Reading a nanobody interface on a CBS domain protein, one candidate at a time

The target is an archaeal CBS domain-containing protein, and the binder is a nanobody of 117 residues. Structures and binding outcomes here are model predictions, not experimental findings. Residues are numbered sequentially along each chain, not by an antibody scheme.

Target sequence: MVAVVKIMTSDVVTLDESKTVLDACNLFRAKKIGSVITLKAGRATGILTERDVVERVVCTGKSAGKTYLKDVMSSPLLTIDPLSSMEWASQMMIENKVKKLGVVEKGSLIGVITATDIVRAEPKMYEEFLKLWIPHFKR

Starting binder sequence: QVQLVESGGGLVQSGDSLRLSCTASGRNSDKGFAGWYRQAPGKRRELVADIFRKGKTHYADSVKGRFTISRDNTKDTVYLQMNSLKPEDTAVYYCNAYLREPIGPYWGKGTQVTVSS

In silico complex, binder last:
């Protein structure tokens, strides 16, 4: 039984939720990442992905420079305890149709765990994530 | 405000059995995920057992064959049956659950289990 803290990513890229979608997109480009976790007063509140920008900002005709993260982010951020099992994390992802969970200890975001992290640790989990990646996740 | 309440702890002799219960106060929650954790004095908290929506279970190696996690879907209660207790099982036992409404992980305040030799 492997704890989330053992396999999570601890270098989490964040932005305050009062920043703009353009600020997030600049981070996506500069750091070559596909998502950012949003904060309010230092606590994790949500997540915005590149796909969310396409669907909620670009396709709706909104300006990235004039749209705040809090208005288009996925909220609340689903979170998990660092001592929770890898299996607990996988079931949360599958049931909620998300590929990433925030890892929070005593109210502080300490990392993220992704479906990819779980599959790297336990390749047999790939089949359980298949519907999450194929019909919902493109590229 | 949801609170998880543990019960069934106590002082027992080596070889005895105890059954812990965990109930969500103030509402019937959906049949989500639940688990038991324990923390012995001076040690880090550790996972003891998990139970998932479809009844799949996992156990720490140190308790396999002795402990059984189960739940009663009609009472929204999770149990930990602890058989063949050993002094090294002495700890505060915490219930943990993932609920959908309100969403998030919830923790109980813990129940003391003390196993004397």
């Amino acid at each position: 039984m492997v704890a989330v803290v053992k396999i999570m990513t601890s270098d989490v890229v964040t932005l305050d939720e009062s920043k703009t979608v353009l600020d997030a997109c600049n981070l996506f480009r500069a750091k070559k990442i596909g998502s950012v976790i949003t904060l309010k007063a230092g606590r994790a509140t949500g997540i915005l992905t590149e796909r969310d920008v396409v669907e909620r900002v670009v396709c709706t005709g909104k300006s990235a420079g004039k749209t705040y993260l809090k208005d288009v982010m996925s909220s609340p951020l689903l979170t998990i305890d660092p001592l929770s099992s890898m299996e607990w994390a996988s079931q949360m992802m599958i049931e909620n149709k998300v590929k990433k969970l925030g890892v929070v200890e005593k109210g502080s975001l300490i990392g993220v765990i992704t479906a990819t992290d779980i599959v790297r640790a336990e390749p047999k989990m790939y089949e359980e994530f298949l519907k999450l990646w194929i019909p919902h996740f493109k590229r | 405000q949801v609170q998880l309440v543990e019960s069934g702890g106590g002082l027992v002799q080596s070889g005895d059995s105890l059954r812990l219960s965990c109930t969500a106060s103030g509402r019937n929650s959906d049949k989500g995920f639940a688990g038991w954790y324990r923390q012995a004095p001076g040690k880090r908290r550790e996972l003891v057992a998990d139970i998932f929506r479809k009844g799949k279970t996992h156990y720490a190696d140190s308790v396999k064959g002795r402990f059984t996690i189960s739940r009663d879907n009609t009472k929204d209660t999770v149990y930990l049956q602890m058989n063949s207790l050993k002094p090294e099982d002495t700890a505060v036992y915490y219930c943990n659950a993932y609920l959908r409404e309100p969403i998030g992980p919830y923790w109980g305040k813990g129940t003391q289990v003390t196993v004397s030799s």

In the starting model, the binder sits against a target helix running from Glu87 to Asn96, and against nearby loops. Binder Phe33 (CDR1) covers Trp88, Gln91, Met92 and Glu95. From CDR2, Phe52 packs against Glu87, Trp88 and Gln91, Asp50 hydrogen-bonds to Ser85, and Arg53 forms a salt bridge with Glu95. From CDR3, Arg100 also pairs with Glu95, Tyr98 lies on Trp88 and Met92, and Ile103 reaches Leu78. Framework residues Tyr37 and Trp107 touch Leu83 and Asp81. Each candidate below is compared with the running best, which at first is this design.

1. Problem: The mutations are p.Phe33Ile and p.Tyr59Trp. Phe33 packs against target Trp88, Gln91, Met92 and Glu95; Tyr59, in CDR2, only grazes Met1. Is the predicted binding of the binder to the target lower or higher after both changes?
Solution: Lower, by a wide margin, so the running best stays. The model finds no reliable docked arrangement, leaving no new contacts to read. Isoleucine gives up the aromatic ring without adding a polar group, which may contribute.

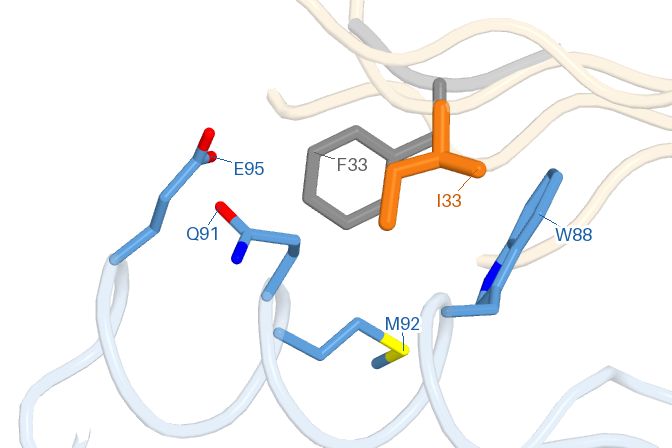
Close-up of p.Phe33Ile by target Trp88, Gln91, Met92 and Glu95, with the old side chain gray, the new one orange and the target blue. These views use one predicted model apiece and draw its polar contacts as dashes; the text counts only contacts that most of the models share.

2. Problem: The mutations are p.Arg53Ala and p.Asn96Gly. Arg53 in CDR2 forms a salt bridge with target Glu95, while the binder's Asn96 in CDR3 packs on Trp88. After p.Arg53Ala and p.Asn96Gly, does the binder bind the target more or less avidly?
Solution: Far less avidly, the model suggests, and the running best is kept. No dependable pose emerges. Alanine and glycine offer no polar side chain in place of those removed, a likely weakness, though the two effects can't be separated.

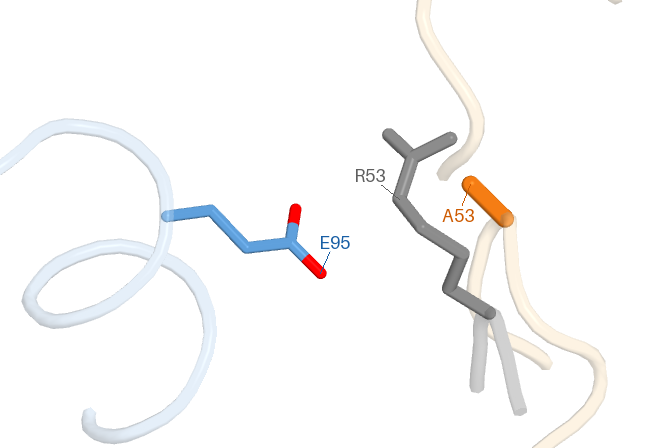
Close-up of p.Arg53Ala beside target Glu95.

3. Problem: The mutations are p.Gly35Phe and p.Arg100Lys. Gly35, in CDR1, brushes target Trp88, and Arg100 holds a salt bridge with Glu95. Does the double variant hold on to the target more tightly?
Solution: Seemingly not; its predicted grip loosens greatly, and the running best is unchanged. The binding arrangement can't be modelled with confidence. Lysine keeps the positive charge, whereas phenylalanine puts a large ring where there was no side chain, so crowding is a plausible cause.

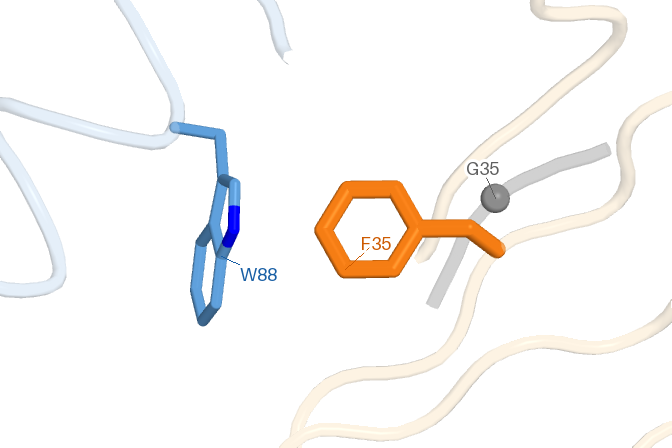
Close-up of p.Gly35Phe next to target Trp88.

4. Problem: The mutations are p.Phe33Ile, seen before, and p.Ala97Met. Phe33 covers target Trp88, Gln91, Met92 and Glu95; Ala97, in CDR3, makes slight contact with Trp88. Is predicted binding lower or higher after this pair?
Solution: Much lower, so the candidate is dropped. Again the modelled complex is too uncertain to yield contacts. Methionine is much bulkier than alanine and may crowd Trp88, but the loss can't be assigned to either mutation.

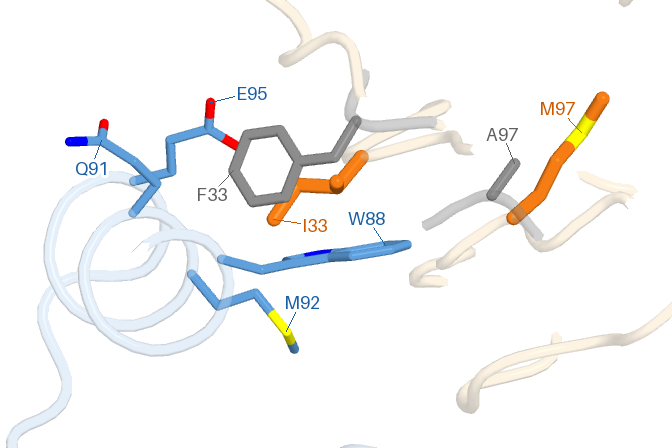
Close-up of p.Phe33Ile and p.Ala97Met around target Trp88, Gln91, Met92 and Glu95.

5. Problem: The mutations are p.Phe33Asn and p.Phe52Leu. Phe33 packs on target Trp88, Gln91, Met92 and Glu95, and Phe52 on Glu87, Trp88 and Gln91. After both, does the binder bind the target more or less avidly?
Solution: More avidly, by prediction, and this becomes the running best. Asn33 still packs on Trp88 and its side chain now hydrogen-bonds to that residue's backbone. Leu52 keeps Glu87 and Trp88, and the binder's Tyr37 gains a hydrogen bond to Ser84. The new polar contacts may outweigh the lost aromatic surface, though the mutations share the credit.

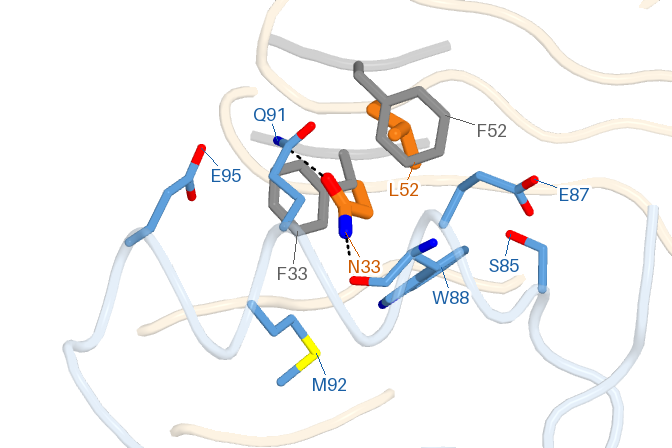
Close-up of p.Phe33Asn and p.Phe52Leu near target Ser85, Glu87, Trp88, Gln91, Met92 and Glu95.

6. Problem: The mutations are p.Ile103Phe and p.Pro105Arg, both in CDR3. Ile103 packs on target Pro76 and Leu78, and Pro105 skims Thr79. Does this variant hold on to the target more tightly?
Solution: Seemingly not; predicted binding is worse, and the running best stands. Phe103 keeps both of its contacts. Arg105 gains a salt bridge with Asp81 and hydrogen bonds to Thr79 and the backbone of Val104. On paper that is a richer interface, so the contacts don't explain the drop.

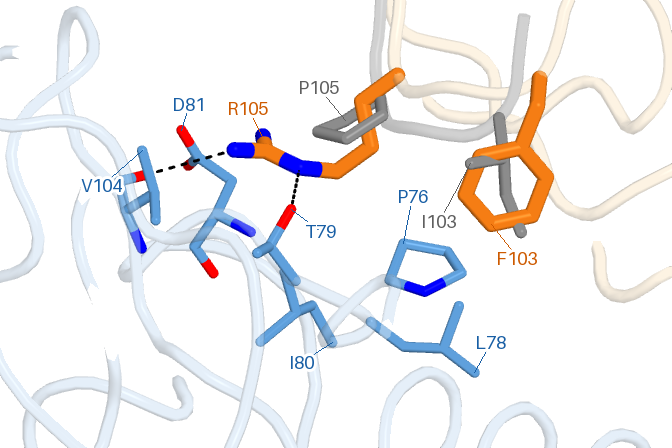
Close-up of p.Ile103Phe and p.Pro105Arg with target Pro76, Leu78, Thr79, Ile80, Asp81 and Val104.

7. Problem: The mutations are p.Arg53Ser and p.Lys54Asn, neighbors in CDR2. Arg53 has its salt bridge with target Glu95, while Lys54 lightly touches Gln91 and Glu95. Is predicted binding lower or higher after the pair?
Solution: Higher, and the candidate becomes the running best. Ser53 hydrogen-bonds to Gln91 and Glu95, and Asn54 hydrogen-bonds to and packs on Gln91. Short polar side chains seem to suit this polar patch even without the positive charges, though the pair is untested separately.

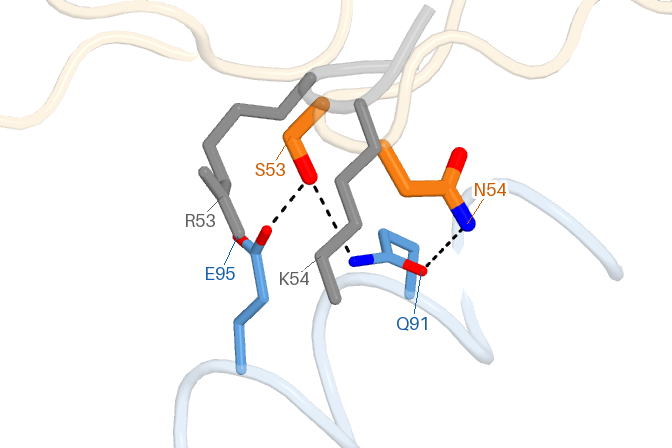
Close-up of p.Arg53Ser and p.Lys54Asn facing target Gln91 and Glu95.

8. Problem: The mutations are p.Gly32Arg and p.Ile103Pro. Gly32, in CDR1, has no lasting contact with the target, and Ile103 now only skims Leu78. After both, does the binder bind the target more or less avidly?
Solution: Less avidly, in the model's estimate, so the running best is retained. Arg32 finds no steady partner, Pro103 merely grazes Pro76, and Arg100 loses its salt bridge with Glu95. Proline is smaller and more rigid than isoleucine, which may suit this spot poorly.

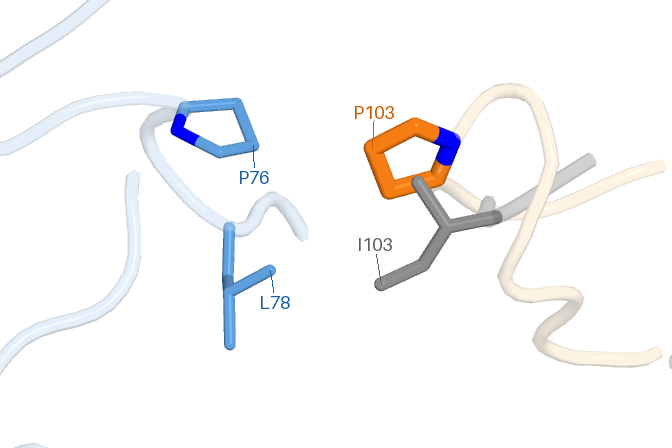
Close-up of p.Ile103Pro near target Pro76 and Leu78.

9. Problem: The mutations are p.Tyr59Gly and p.Arg100Lys. Tyr59 lightly touches target Met1, and Arg100 forms a salt bridge with Glu95. Does this variant hold on to the target more tightly?
Solution: Seemingly not; its predicted grip stays about the same, and the running best remains. Gly59 still grazes Met1, Lys100 only brushes Glu95 and Asn96, and the binder's His58 now packs on Met1. The salt bridge may therefore matter less than it looks.

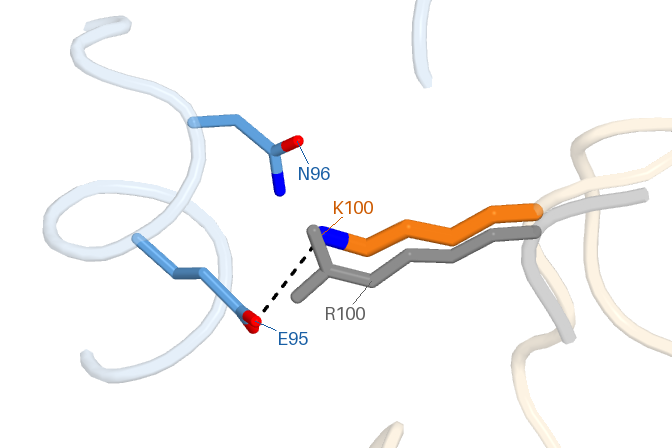
Close-up of p.Arg100Lys beside target Glu95 and Asn96.

10. Problem: The mutations are p.Tyr98His and p.Ile103Pro. Tyr98 packs on target Met92, while Ile103 makes slight contact with Leu78. Is predicted binding lower or higher after these changes?
Solution: Lower, so the candidate is not carried forward. Yet His98 packs on both Trp88 and Met92, Pro103 on Pro76, and His58 on Met1. These contacts look no poorer than before, and they leave the result unexplained.

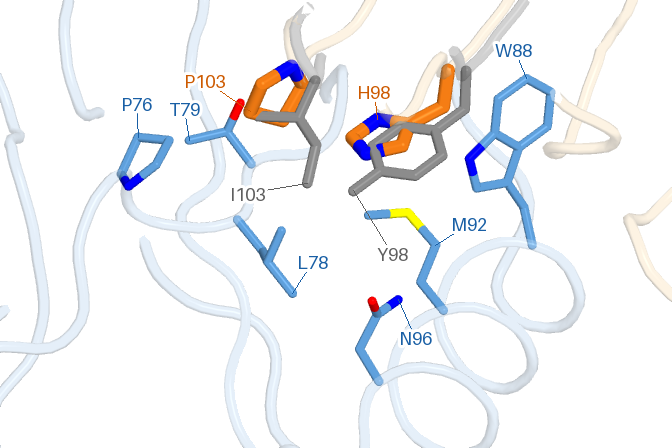
Close-up of p.Tyr98His and p.Ile103Pro among target Pro76, Leu78, Thr79, Trp88, Met92 and Asn96.

11. Problem: The mutations are p.His58Asn and p.Leu99Ile. His58, in CDR2, packs on target Glu87; Leu99, in CDR3, has no stable contact with the target. After both, does the binder bind the target more or less avidly?
Solution: Apparently neither; predicted binding is about the same, and the running best is kept. Asn58 still packs on Glu87, and Ile99 stays clear of the target. Arg100 loses its salt bridge with Glu95, without an evident penalty. Asparagine, also polar, appears to be a tolerable stand-in for histidine.

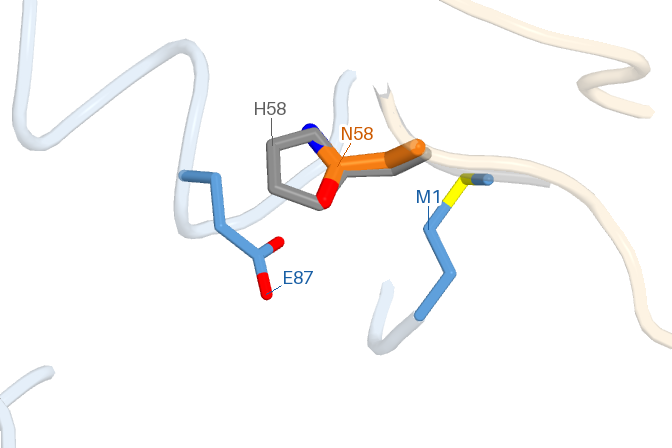
Close-up of p.His58Asn near target Met1 and Glu87.

12. Problem: The mutations are p.Asn33Tyr and p.Tyr98Ile. Asn33 packs on target Trp88 and hydrogen-bonds to its backbone; Tyr98 packs on Met92. Does this variant hold on to the target more tightly?
Solution: Seemingly not; predicted binding falls sharply, and the running best stays. The model can't place the complex reliably. Tyrosine is much larger than asparagine and may not fit the same space, but p.Tyr98Ile could be equally to blame.

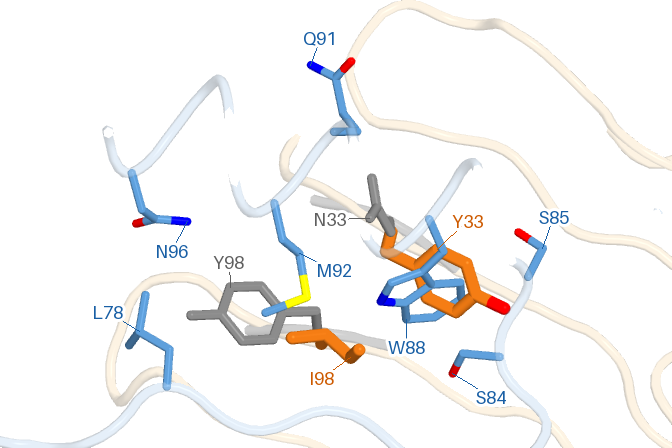
Close-up of p.Asn33Tyr and p.Tyr98Ile around target Leu78, Ser84, Ser85, Trp88, Gln91, Met92 and Asn96.

13. Problem: The mutations are p.Asn33Ser and p.Leu52Phe. Asn33 holds the backbone of target Trp88, and Leu52 packs on Glu87, Trp88 and Gln91. Is predicted binding lower or higher after the pair?
Solution: Far lower, so the running best is unchanged. No trustworthy pose is available. Serine is polar but shorter than asparagine, and may not reach the same partner; the return to phenylalanine at 52 could also contribute.

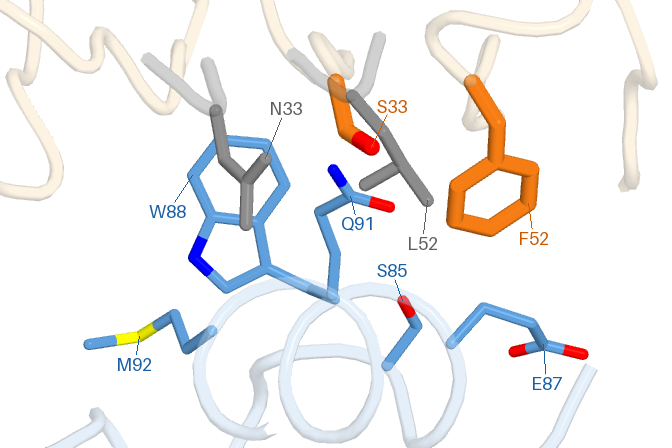
Close-up of p.Asn33Ser and p.Leu52Phe by target Ser85, Glu87, Trp88, Gln91 and Met92.

14. Problem: The mutations are p.Gly35Val and p.Ser53Gln. Gly35 skims target Trp88, and Ser53 hydrogen-bonds to Gln91 and Glu95. After both, does the binder bind the target more or less avidly?
Solution: Much less avidly, the prediction says, and the candidate is set aside. Its docking is too uncertain to interpret. Both new side chains are larger, so crowding is a reasonable suspicion at either position.

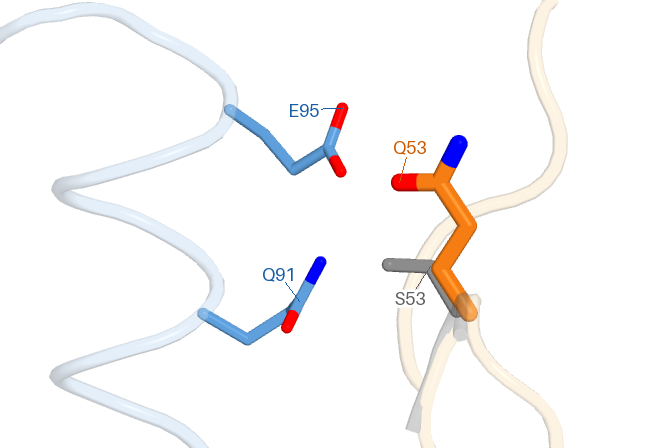
Close-up of p.Ser53Gln facing target Gln91 and Glu95.

15. Problem: The mutations are p.Asn33Thr and p.Gly35Ser, both in CDR1. Asn33 packs on target Trp88 and hydrogen-bonds to its backbone, while Gly35 grazes the same residue. Does this variant hold on to the target more tightly?
Solution: Seemingly not; its predicted grip is far weaker, and the running best stands. The pose is again unreliable. Threonine lacks asparagine's amide, and even serine adds bulk to glycine; either could matter.

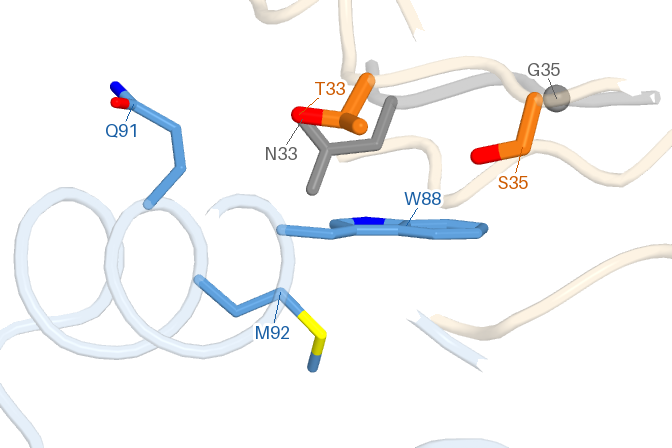
Close-up of p.Asn33Thr and p.Gly35Ser near target Trp88, Gln91 and Met92.

16. Problem: The mutations are p.Asp50Tyr and p.Ile103Trp. Asp50, in CDR2, hydrogen-bonds to target Ser85 and packs on Trp88; Ile103 lightly touches Leu78. Is predicted binding lower or higher after these changes?
Solution: Lower by a large margin, so the running best remains. No credible interface is modelled. Tyrosine replaces a small, charged side chain with a bulky neutral one, and tryptophan is far larger than isoleucine; both are suspects.

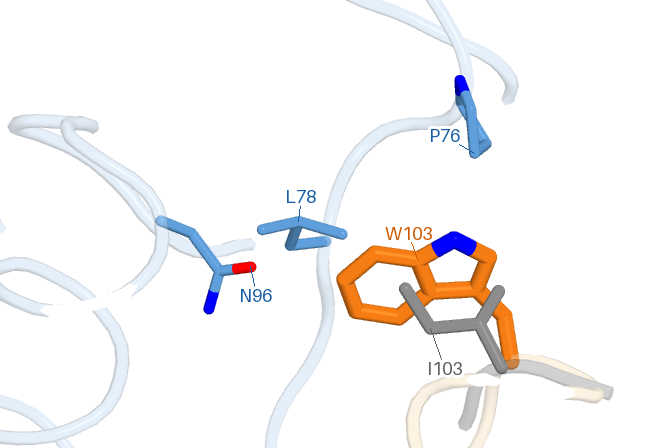
Close-up of p.Ile103Trp by target Pro76, Leu78 and Asn96.

17. Problem: The mutations are p.His58Asn, seen before, and p.Arg100Tyr. His58 packs on target Glu87, and Arg100 forms a salt bridge with Glu95. After both, does the binder bind the target more or less avidly?
Solution: More avidly, it seems, and this becomes the running best. Asn58 keeps Glu87, while Tyr100 packs on and hydrogen-bonds to the target's Asn96. Tyrosine can offer both ring and hydroxyl, which may serve better than the charge, although p.Arg100Tyr is not tested alone.

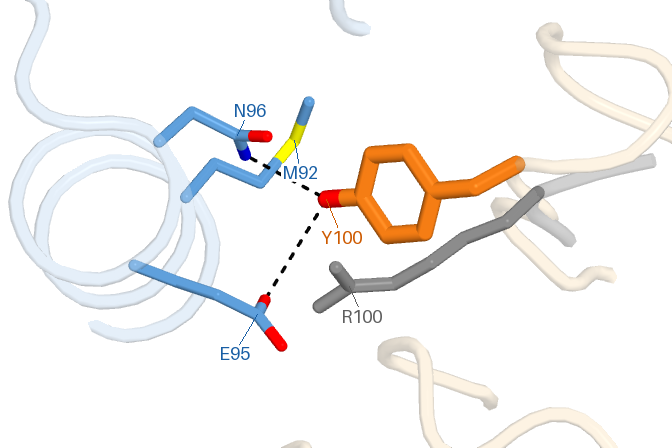
Close-up of p.Arg100Tyr near target Met92, Glu95 and Asn96.

18. Problem: The mutations are p.Pro102Ala and p.Ile103Pro. Pro102 has no steady contact with the target, whereas Ile103 packs on Pro76 and Leu78. Does this variant hold on to the target more tightly?
Solution: Seemingly not; predicted binding drops steeply, and the running best is kept. Neither Ala102 nor Pro103 keeps a steady contact, and Tyr100 loses Asn96. Moving proline along the loop may alter its shape, but the pair can't be untangled.

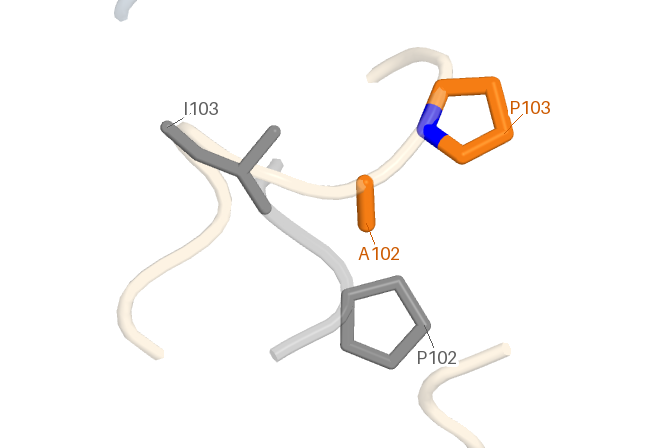
Close-up of p.Pro102Ala and p.Ile103Pro, with no target residue near enough to be drawn.

The overall best is therefore the candidate with p.His58Asn and p.Arg100Tyr, built on the earlier gains. It is predicted to bind far better than the starting design, with moderate confidence in its interface.

Final binder sequence: QVQLVESGGGLVQSGDSLRLSCTASGRNSDKGNAGWYRQAPGKRRELVADILSNGKTNYADSVKGRFTISRDNTKDTVYLQMNSLKPEDTAVYYCNAYLYEPIGPYWGKGTQVTVSS

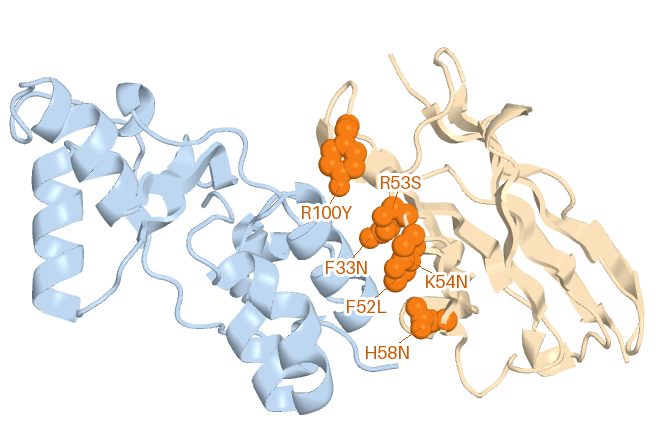
The whole final complex, target pale blue and binder pale orange, with side chains that differ from the start as orange spheres.

What this target wants from a binder

The predictions favor a compact, largely polar surface against the target's helix. At position 33, asparagine fits best, bonding to the backbone of Trp88; isoleucine, tyrosine, serine and threonine all appear in much weaker candidates, always with a second mutation. Position 35 is best left as glycine, since phenylalanine, valine and serine all coincide with large losses.

In CDR2, the favored set is Asp50 for Ser85, Leu52 for Glu87, Trp88 and Gln91, and Ser53 with Asn54 for Gln91 and Glu95. Asn58 is a sound choice beside Glu87. In CDR3, Tyr100 suits Asn96, and Tyr98 is worth keeping on Met92. Ile103 is the preferred greasy contact for Pro76 and Leu78: phenylalanine, proline and tryptophan all come with weaker predicted binding, though never alone.

What to avoid is bulk near Trp88 and proline at position 103. Nor should a salt bridge be prized for its own sake: those with Glu95 give way to hydrogen bonds in the final design, and a new one with Asp81 accompanies a loss.